The starting design is a nanobody (VHH) modelled against an endonuclease/exonuclease/phosphatase domain-containing protein from Bagridae.

Target sequence: MTQFHGAGGSWATVGRRSRRGRRVHRQREKRKGKSVGLRIGTLNVGTMTGKGRELADMMERRKVDILCVQETRWKGSKARSIGAGFKLFYYAVDSKRNGVGVVLKEEFVRNVLEVKRVSDRVMSLKLEFEGVMNVVSGYAPQVGCELEEKERFWSELDEVMESIPTGERW

Starting nanobody: QVQLVESGGGLVQPRGSLRLSCAASGFTSSIYFMSWYRQAPGKEREMVSTIFIEDGDTNYSDSVKGRFTISRDNAKNTVYLHMNSLKPEDTAVYYCNAITDYGSPWGQGTQVTVSS

Backbone model:
Amino acid sequence: MTQFHGAGGSWATVGRRSRRGRRVHRQREKRKGKSVGLRIGTLNVGTMTGKGRELADMMERRKVDILCVQETRWKGSKARSIGAGFKLFYYAVDSKRNGVGVVLKEEFVRNVLEVKRVSDRVMSLKLEFEGVMNVVSGYAPQVGCELEEKERFWSELDEVMESIPTGERW
Amino acid sequence: QVQLVESGGGLVQPRGSLRLSCAASGFTSSIYFMSWYRQAPGKEREMVSTIFIEDGDTNYSDSVKGRFTISRDNAKNTVYLHMNSLKPEDTAVYYCNAITDYGSPWGQGTQVTVSS
Repeated sequence: MTQFHGAGGSWATVGRRSRRGRRVHRQREKRKGKSVGLRIGTLNVGTMTGKGRELADMMERRKVDILCVQETRWKGSKARSIGAGFKLFYYAVDSKRNGVGVVLKEEFVRNVLEVKRVSDRVMSLKLEFEGVMNVVSGYAPQVGCELEEKERFWSELDEVMESIPTGERW
Repeated sequence: QVQLVESGGGLVQPRGSLRLSCAASGFTSSIYFMSWYRQAPGKEREMVSTIFIEDGDTNYSDSVKGRFTISRDNAKNTVYLHMNSLKPEDTAVYYCNAITDYGSPWGQGTQVTVSS
């Protein structure tokens, strides 16, 4: 079983785990028509405190269009500017652990159709971009976490994946 | 679970001003940001302005920068579009949109007509 979907593309691919580094996946024409070369990455930021501008500058410099982030550690759920026209959609229960988000260039904000917050480990955005595309940001529990926490994560991820209509990309 | 109702449209002379209102009701705490769009006859709907609820950050299309201002009444769940220096090409139906945890509702639209 793959981590974010049964089949299909890799548009919300996670560099997995954790490294403070990042990975960038260029979306290719996975279905029909031309991919516009969206650059989608993932990054475990460890905390967003004091890092918003740095992250925005990195995305601008490396031409990353969409970035899934983990371990944001910002309490609350909202959308927020982090500089250079980038907007972060995020959710976390507290400022000490976990937290997930998706960062978009401002020009793609108008393409957002839906934001779904499931937990401080799973959220998704639905975007209109040459059809409907779903971006899922997830932060899987470490191997040492309790079984209940791991089972909860998988249930939350299943809920998101089951909510995506068959005709949409993921 | 968020409903949006626009008002304030009407007929106005070139270089005139008009204020549109968008009242949000229902589960308004789920709103991330609100936007104004417009659609002229025979054209695609286009973004006019956006305001983020958390920080009040705003954005404008190039065609309206310097002439239109989006604002929010902190005491109410209402956003406004203050339109100044209106031109005939601003004639359109103006729609309010919100992005929420539960969907992206649209208002019914309000007509703005700029004619001499």

All structures and binding outcomes here are computed, and none is measured. Numbering runs sequentially along each chain, not by an antibody scheme.

The nanobody sits across several target strands and a neighbouring helix. In CDR1, Y32 lies against target K78, A79 and V115 and hydrogen-bonds to R117, while F33 rests on target F89, V109 and V112. In CDR2, F52 covers target A79, K87 and V109, and E54 lies along target K78 and R80. Binder D55 and N59 hydrogen-bond to target S81 and E106 respectively, and binder D57 forms a salt bridge with target K87. In CDR3, I99 touches target V112, D101 pairs with target R117, and S104 hydrogen-bonds to the backbone of target L113. Framework M47 meets target R110.

## Trial 1: F33E

F33E gives a poorer predicted binder than the starting design. The phenyl ring it removes sits on target F89, V109 and V112, and the variant cannot be placed reliably. A carboxylate is probably costly to bury in this nonpolar patch.

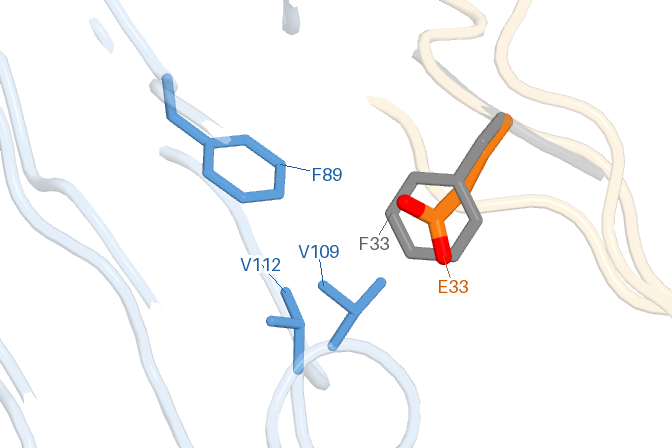
F33E laid onto the earlier pose, with the old side chain gray, the new one orange, and target F89, V109 and V112 blue. The close-ups each come from a single predicted structure, whose polar contacts are dashed; the text goes by what most predictions agree on, which may be fewer bonds.

## Trial 2: Y32H/D55M/D101Y

Y32H/D55M/D101Y comes out behind the starting design in the prediction, with an uncertain binding position. The mutations replace both binder side chains that bond to target R117, along with the aspartate that bonds to target S81. Losing these polar partners may explain the result, but their effects cannot be separated.

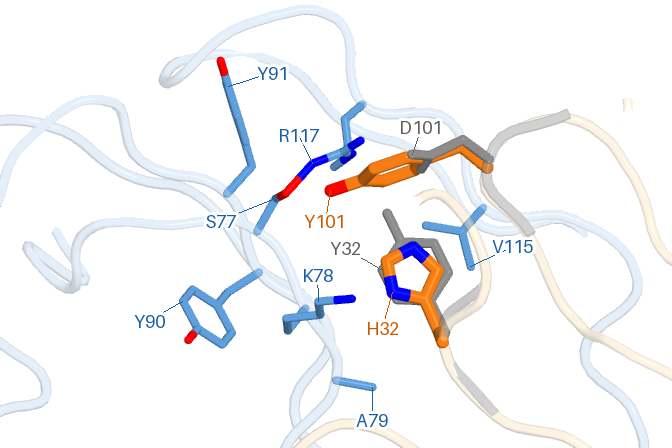
Y32H and D101Y laid onto the earlier pose, near target K78, A79, V115 and R117.

## Trial 3: Y32D

With Y32D, predicted binding is much stronger, and this becomes the best design so far. The aspartate gives up the ring's contacts with target K78 and V115, stays against A79, and replaces the hydrogen bond to R117 with a salt bridge. Binder D55 also gains contact with target R80. A small anion appears to suit this basic part of the target better than a large aromatic ring.

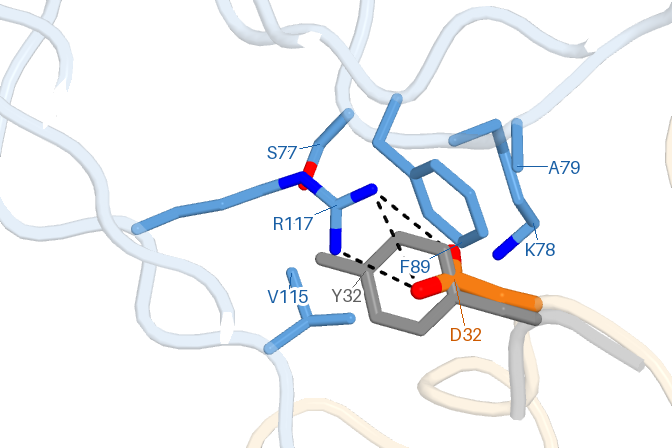
Y32D among target S77, K78, A79, F89, V115 and R117.

## Trial 4: I31L/F52V/I99D

I31L/F52V/I99D is predicted to be strongly deleterious relative to the Y32D design, and no dependable pose emerges. Binder I31 only grazes target K78, but F52 covers target A79, K87 and V109, and I99 touches target V112. Shrinking the ring and putting a charge beside a valine are both plausible costs.

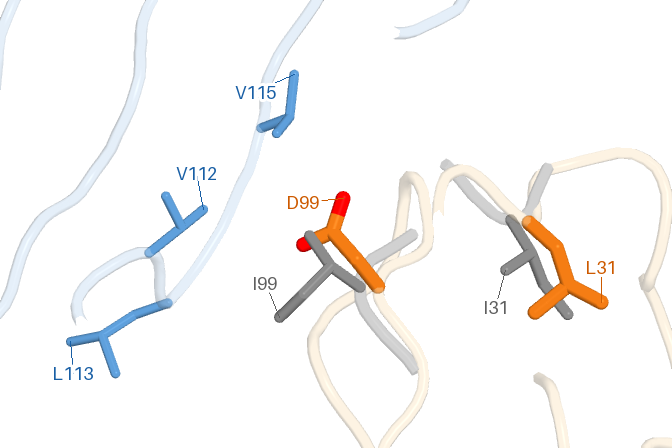
I99D and I31L laid onto the earlier pose, with target V112, L113 and V115.

## Trial 5: D101Q

D101Q is predicted to be neutral, so the Y32D design stays. The salt bridge to target R117 gives way to glancing contact with S77, V115 and R117. A charge at binder position 101 seems dispensable, perhaps because D32 also pairs with that arginine.

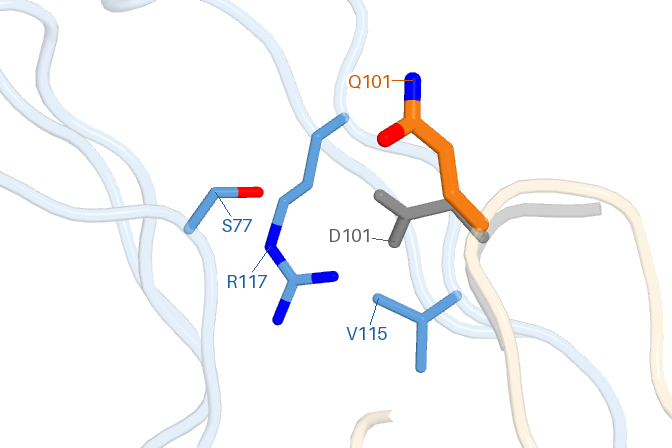
D101Q beside target S77, V115 and R117.

## Trial 6: I31L

Predicted binding is weaker with I31L alone. Either side chain at this CDR1 position merely brushes target K78, and binder I99 even gains contact with target L113. The contacts do not explain the loss.

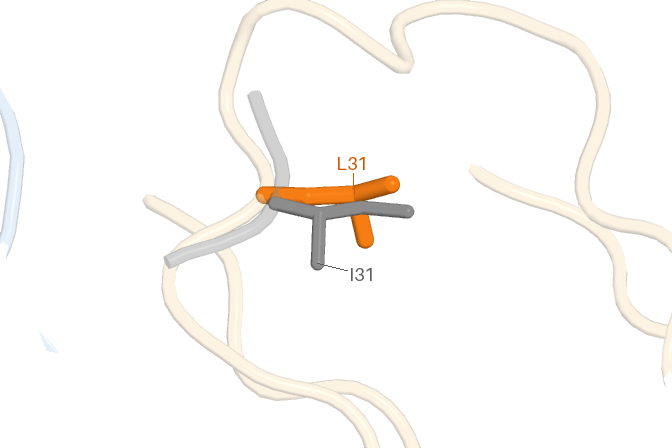
I31L, with no target residue close enough to be drawn.

## Trial 7: D57W/D101Q

D57W/D101Q comes out ahead in the prediction, and both mutations join Y32D in the best design so far. W57 trades the salt bridge with target K87 for broader contact across K87, E106 and V109. Q101 lies against target R117 and hydrogen-bonds to its backbone. Nearby, binder F52 reaches target R80 and D55 gains hydrogen bonding to target S81, while N59 loses its bond to target E106.

Since D101Q alone is neutral, the tryptophan is the likelier source of the gain, though the two may cooperate. Its broad ring can cover both a valine and the aliphatic stems of charged side chains.

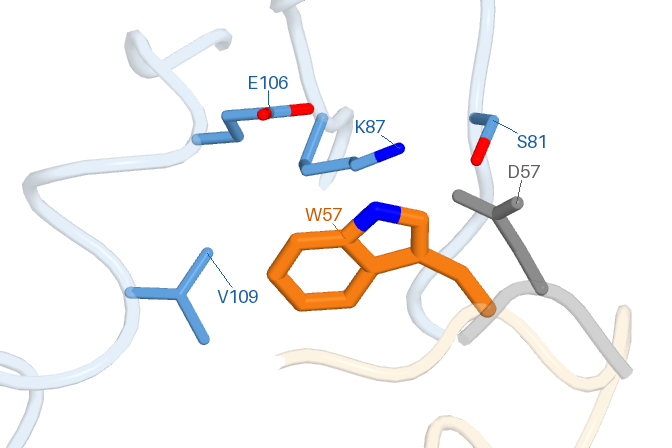
D57W with target S81, K87, E106 and V109.

## Trial 8: F52Y/D55W/I99P

F52Y/D55W/I99P is a much poorer predicted binder than the best design so far and has no trustworthy placement. The mutations add a hydroxyl to the ring over target A79 and V109, put a bulky indole where D55 bonds to target S81, and constrain the CDR3 backbone beside target L113. Any of these could contribute.

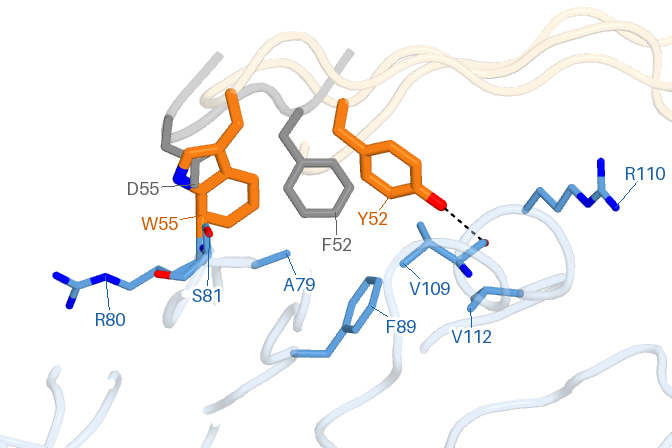
F52Y and D55W near target A79, R80, S81, F89 and V109.

## Trial 9: F52G/D55V/I99T

F52G/D55V/I99T falls far behind in the prediction, and its pose is unresolved. Glycine removes the ring spanning target A79, R80, K87 and V109. Valine offers no side-chain hydrogen bond to target S81, and threonine presents less nonpolar surface to target L113. The loss may reflect several weakened contacts at once.

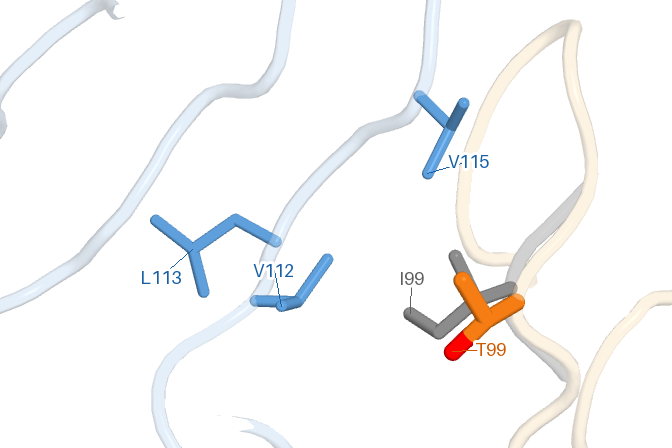
I99T laid onto the earlier pose, beside target V112, L113 and V115.

## Trial 10: S29D/F33Y/I99M

S29D/F33Y/I99M is predicted to be beneficial, and all three mutations are carried into the best design so far. Binder D29 keeps the backbone hydrogen bond that serine makes to target K78. Y33 stays on target F89 and V109, leaves V112, and adds a hydrogen bond to the V109 backbone. M99 spreads over target V112, L113 and V115, where isoleucine reaches only L113, although binder S104 loses its bond to that leucine's backbone.

The added hydroxyl, the longer flexible side chain and an extra negative charge near a lysine could each help. No variant isolates them.

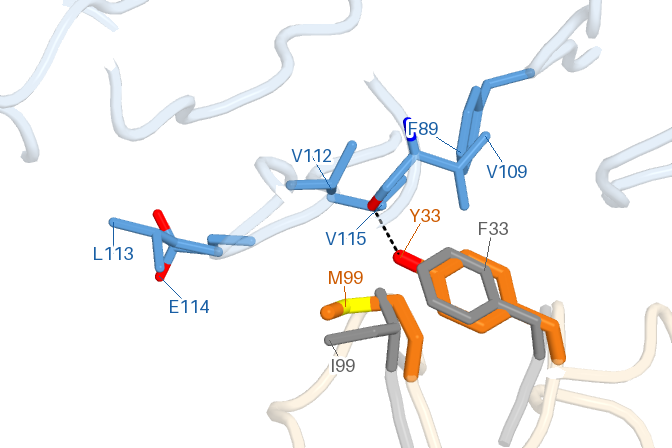
I99M and F33Y with target F89, V109, V112, L113, E114 and V115.

## Trial 11: Y33V/F52T/E54P

For Y33V/F52T/E54P, predicted binding is much weaker than for the trial 10 design, and the complex is too uncertain to read. Short branched residues replace both rings that meet target V109. Proline also removes the carboxylate of E54, which in the best design so far forms a salt bridge with target R80 and a hydrogen bond to Y90. Nonpolar and polar contacts probably suffer together.

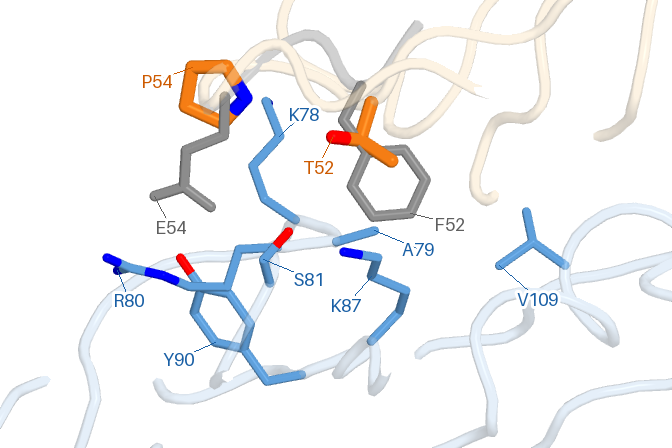
F52T and E54P laid onto the earlier pose, near target A79, R80, K87, Y90 and V109.

## Trial 12: F52Y/M99Q

F52Y/M99Q is predicted to be strongly deleterious, with no reliable binding position. Each mutation roughly preserves size but adds a polar group, at position 52 near target A79 and V109, and at position 99 near target V112, L113 and V115. Burying such groups without partners is a possible cause.

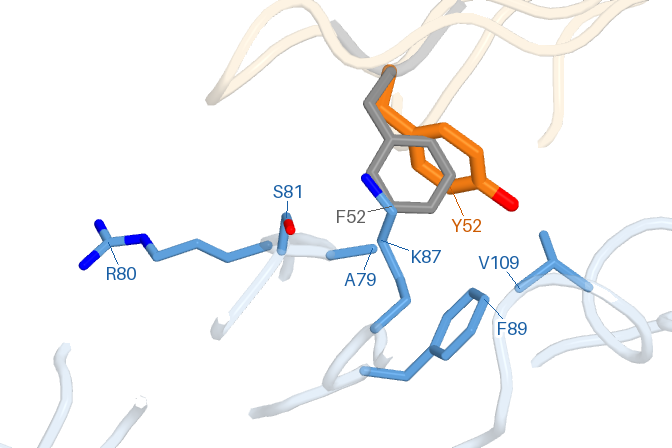
F52Y among target A79, R80, S81, K87, F89 and V109.

## Trial 13: D29L/I53P

D29L/I53P makes a much poorer predicted binder. L29 loses the backbone hydrogen bond to target K78, while position 53 has no lasting target contact before or after. Binder D32 slips off target K78, and F52 and E54 no longer lie against target R80. New contacts from binder D32, D55 and S104 to target F89, K87 and L113, respectively, do not compensate. Proline may distort CDR2 and displace its neighbours, though the change in CDR1 could matter as much.

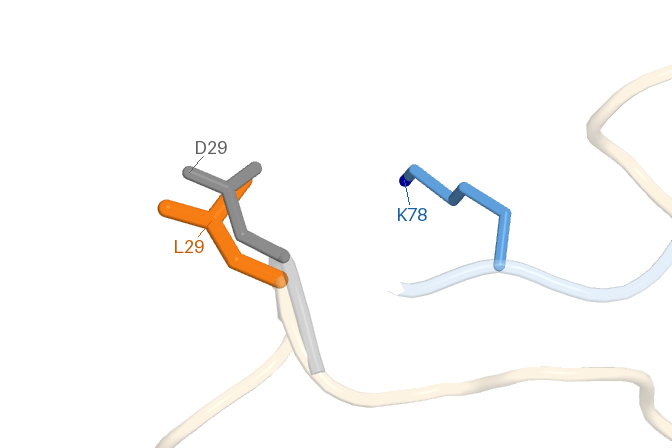
D29L with target K78.

## Trial 14: F52Y/D55N

F52Y/D55N comes out far behind in the prediction and cannot be positioned with confidence. Asparagine can still hydrogen-bond, but it lacks the charge that D55 holds beside target R80 and S81. Every variant containing F52Y shows a large loss, which casts suspicion on the hydroxyl, although this mutation never appears alone.

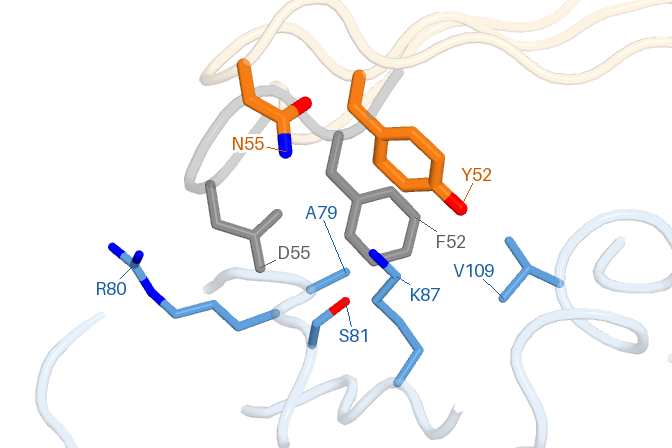
F52Y and D55N with target A79, R80, S81, K87 and V109.

## Trial 15: I31F/E54Y

I31F/E54Y weakens predicted binding. F31 finds no consistent contact. Y54 still lies along target K78 and R80 but lacks the glutamate's salt bridge to R80 and hydrogen bond to Y90. Binder D29 and D32 also lose their hold on target K78, while D32 gains contact with target F89. The lost polar interactions are a reasonable explanation, possibly combined with a shift in CDR1.

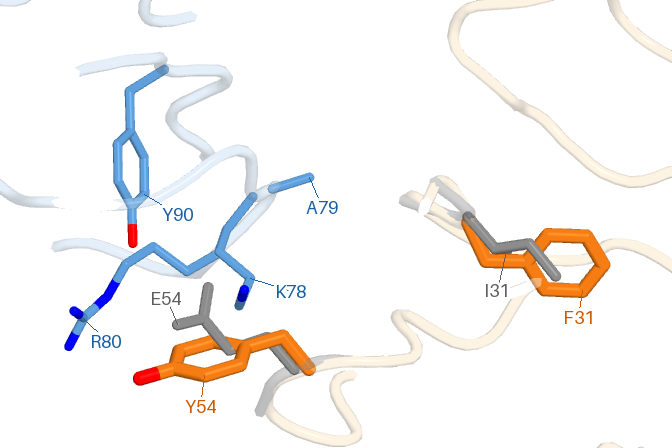
E54Y and I31F with target K78, A79, R80 and Y90.

## Trial 16: F52W/W57D

With F52W/W57D, predicted binding is much weaker. W52 reaches target F89 but leaves R80. D57 recovers its salt bridge with target K87 and bonds to S81, yet sits close to the like charge of E106. Binder I31, E54 and N59 gain contacts, but D32 and Y33 lose their hydrogen bonds to the target backbone, and D32 leaves K78. Charge repulsion, loss of the indole at 57 and crowding at 52 may all play a part.

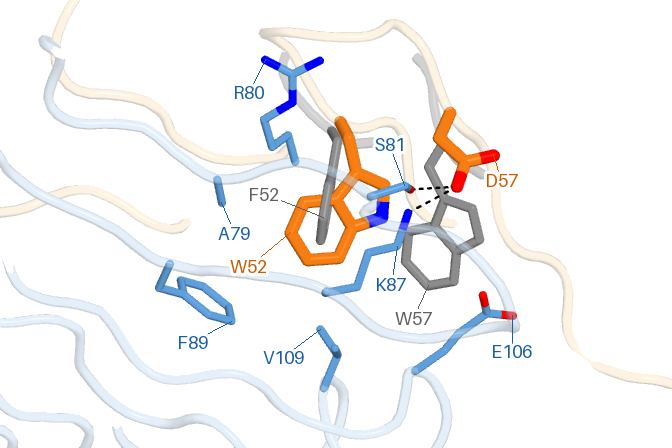
F52W and W57D near target A79, S81, K87, F89, E106 and V109.

## The final design

The best design overall comes from trial 10 and carries S29D/Y32D/F33Y/D57W/I99M/D101Q. It is a much better predicted binder than the starting design, and its interface is modelled with confidence.

Final nanobody: QVQLVESGGGLVQPRGSLRLSCAASGFTDSIDYMSWYRQAPGKEREMVSTIFIEDGWTNYSDSVKGRFTISRDNAKNTVYLHMNSLKPEDTAVYYCNAMTQYGSPWGQGTQVTVSS

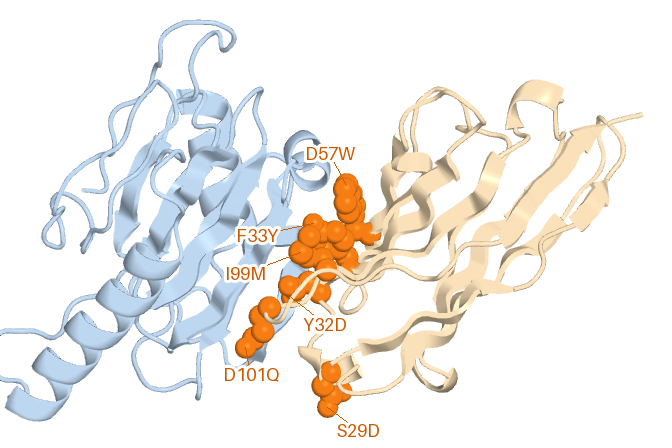
The whole final complex, with the target pale blue, the binder pale orange, and side chains that differ from the start as orange spheres.

## What this target wants

The predictions favor acidic side chains facing the target's basic strands. The clearest case is binder D32, which pairs with target R117 and gives a large predicted gain by itself. Binder E54 and D55 serve target R80, Y90 and S81, and variants replacing either fall behind, though always with other mutations present. With D32 in place, position 101 accepts aspartate or glutamine.

Over the target's nonpolar surface, the predictions favor aromatic and hydrophobic residues: binder Y33, F52 and W57 around target V109, and M99 across target V112, L113 and V115. This evidence comes mostly from combined mutations. Phenylalanine is the safest choice at 52, since every variant with a smaller, larger or more polar residue there is a much poorer predicted binder.

The predictions argue against glutamate at 33 and, less directly, against polar residues at 99 and prolines at 53, 54 or 99. They also favor keeping I31, where even leucine weakens predicted binding despite minimal contact with the target.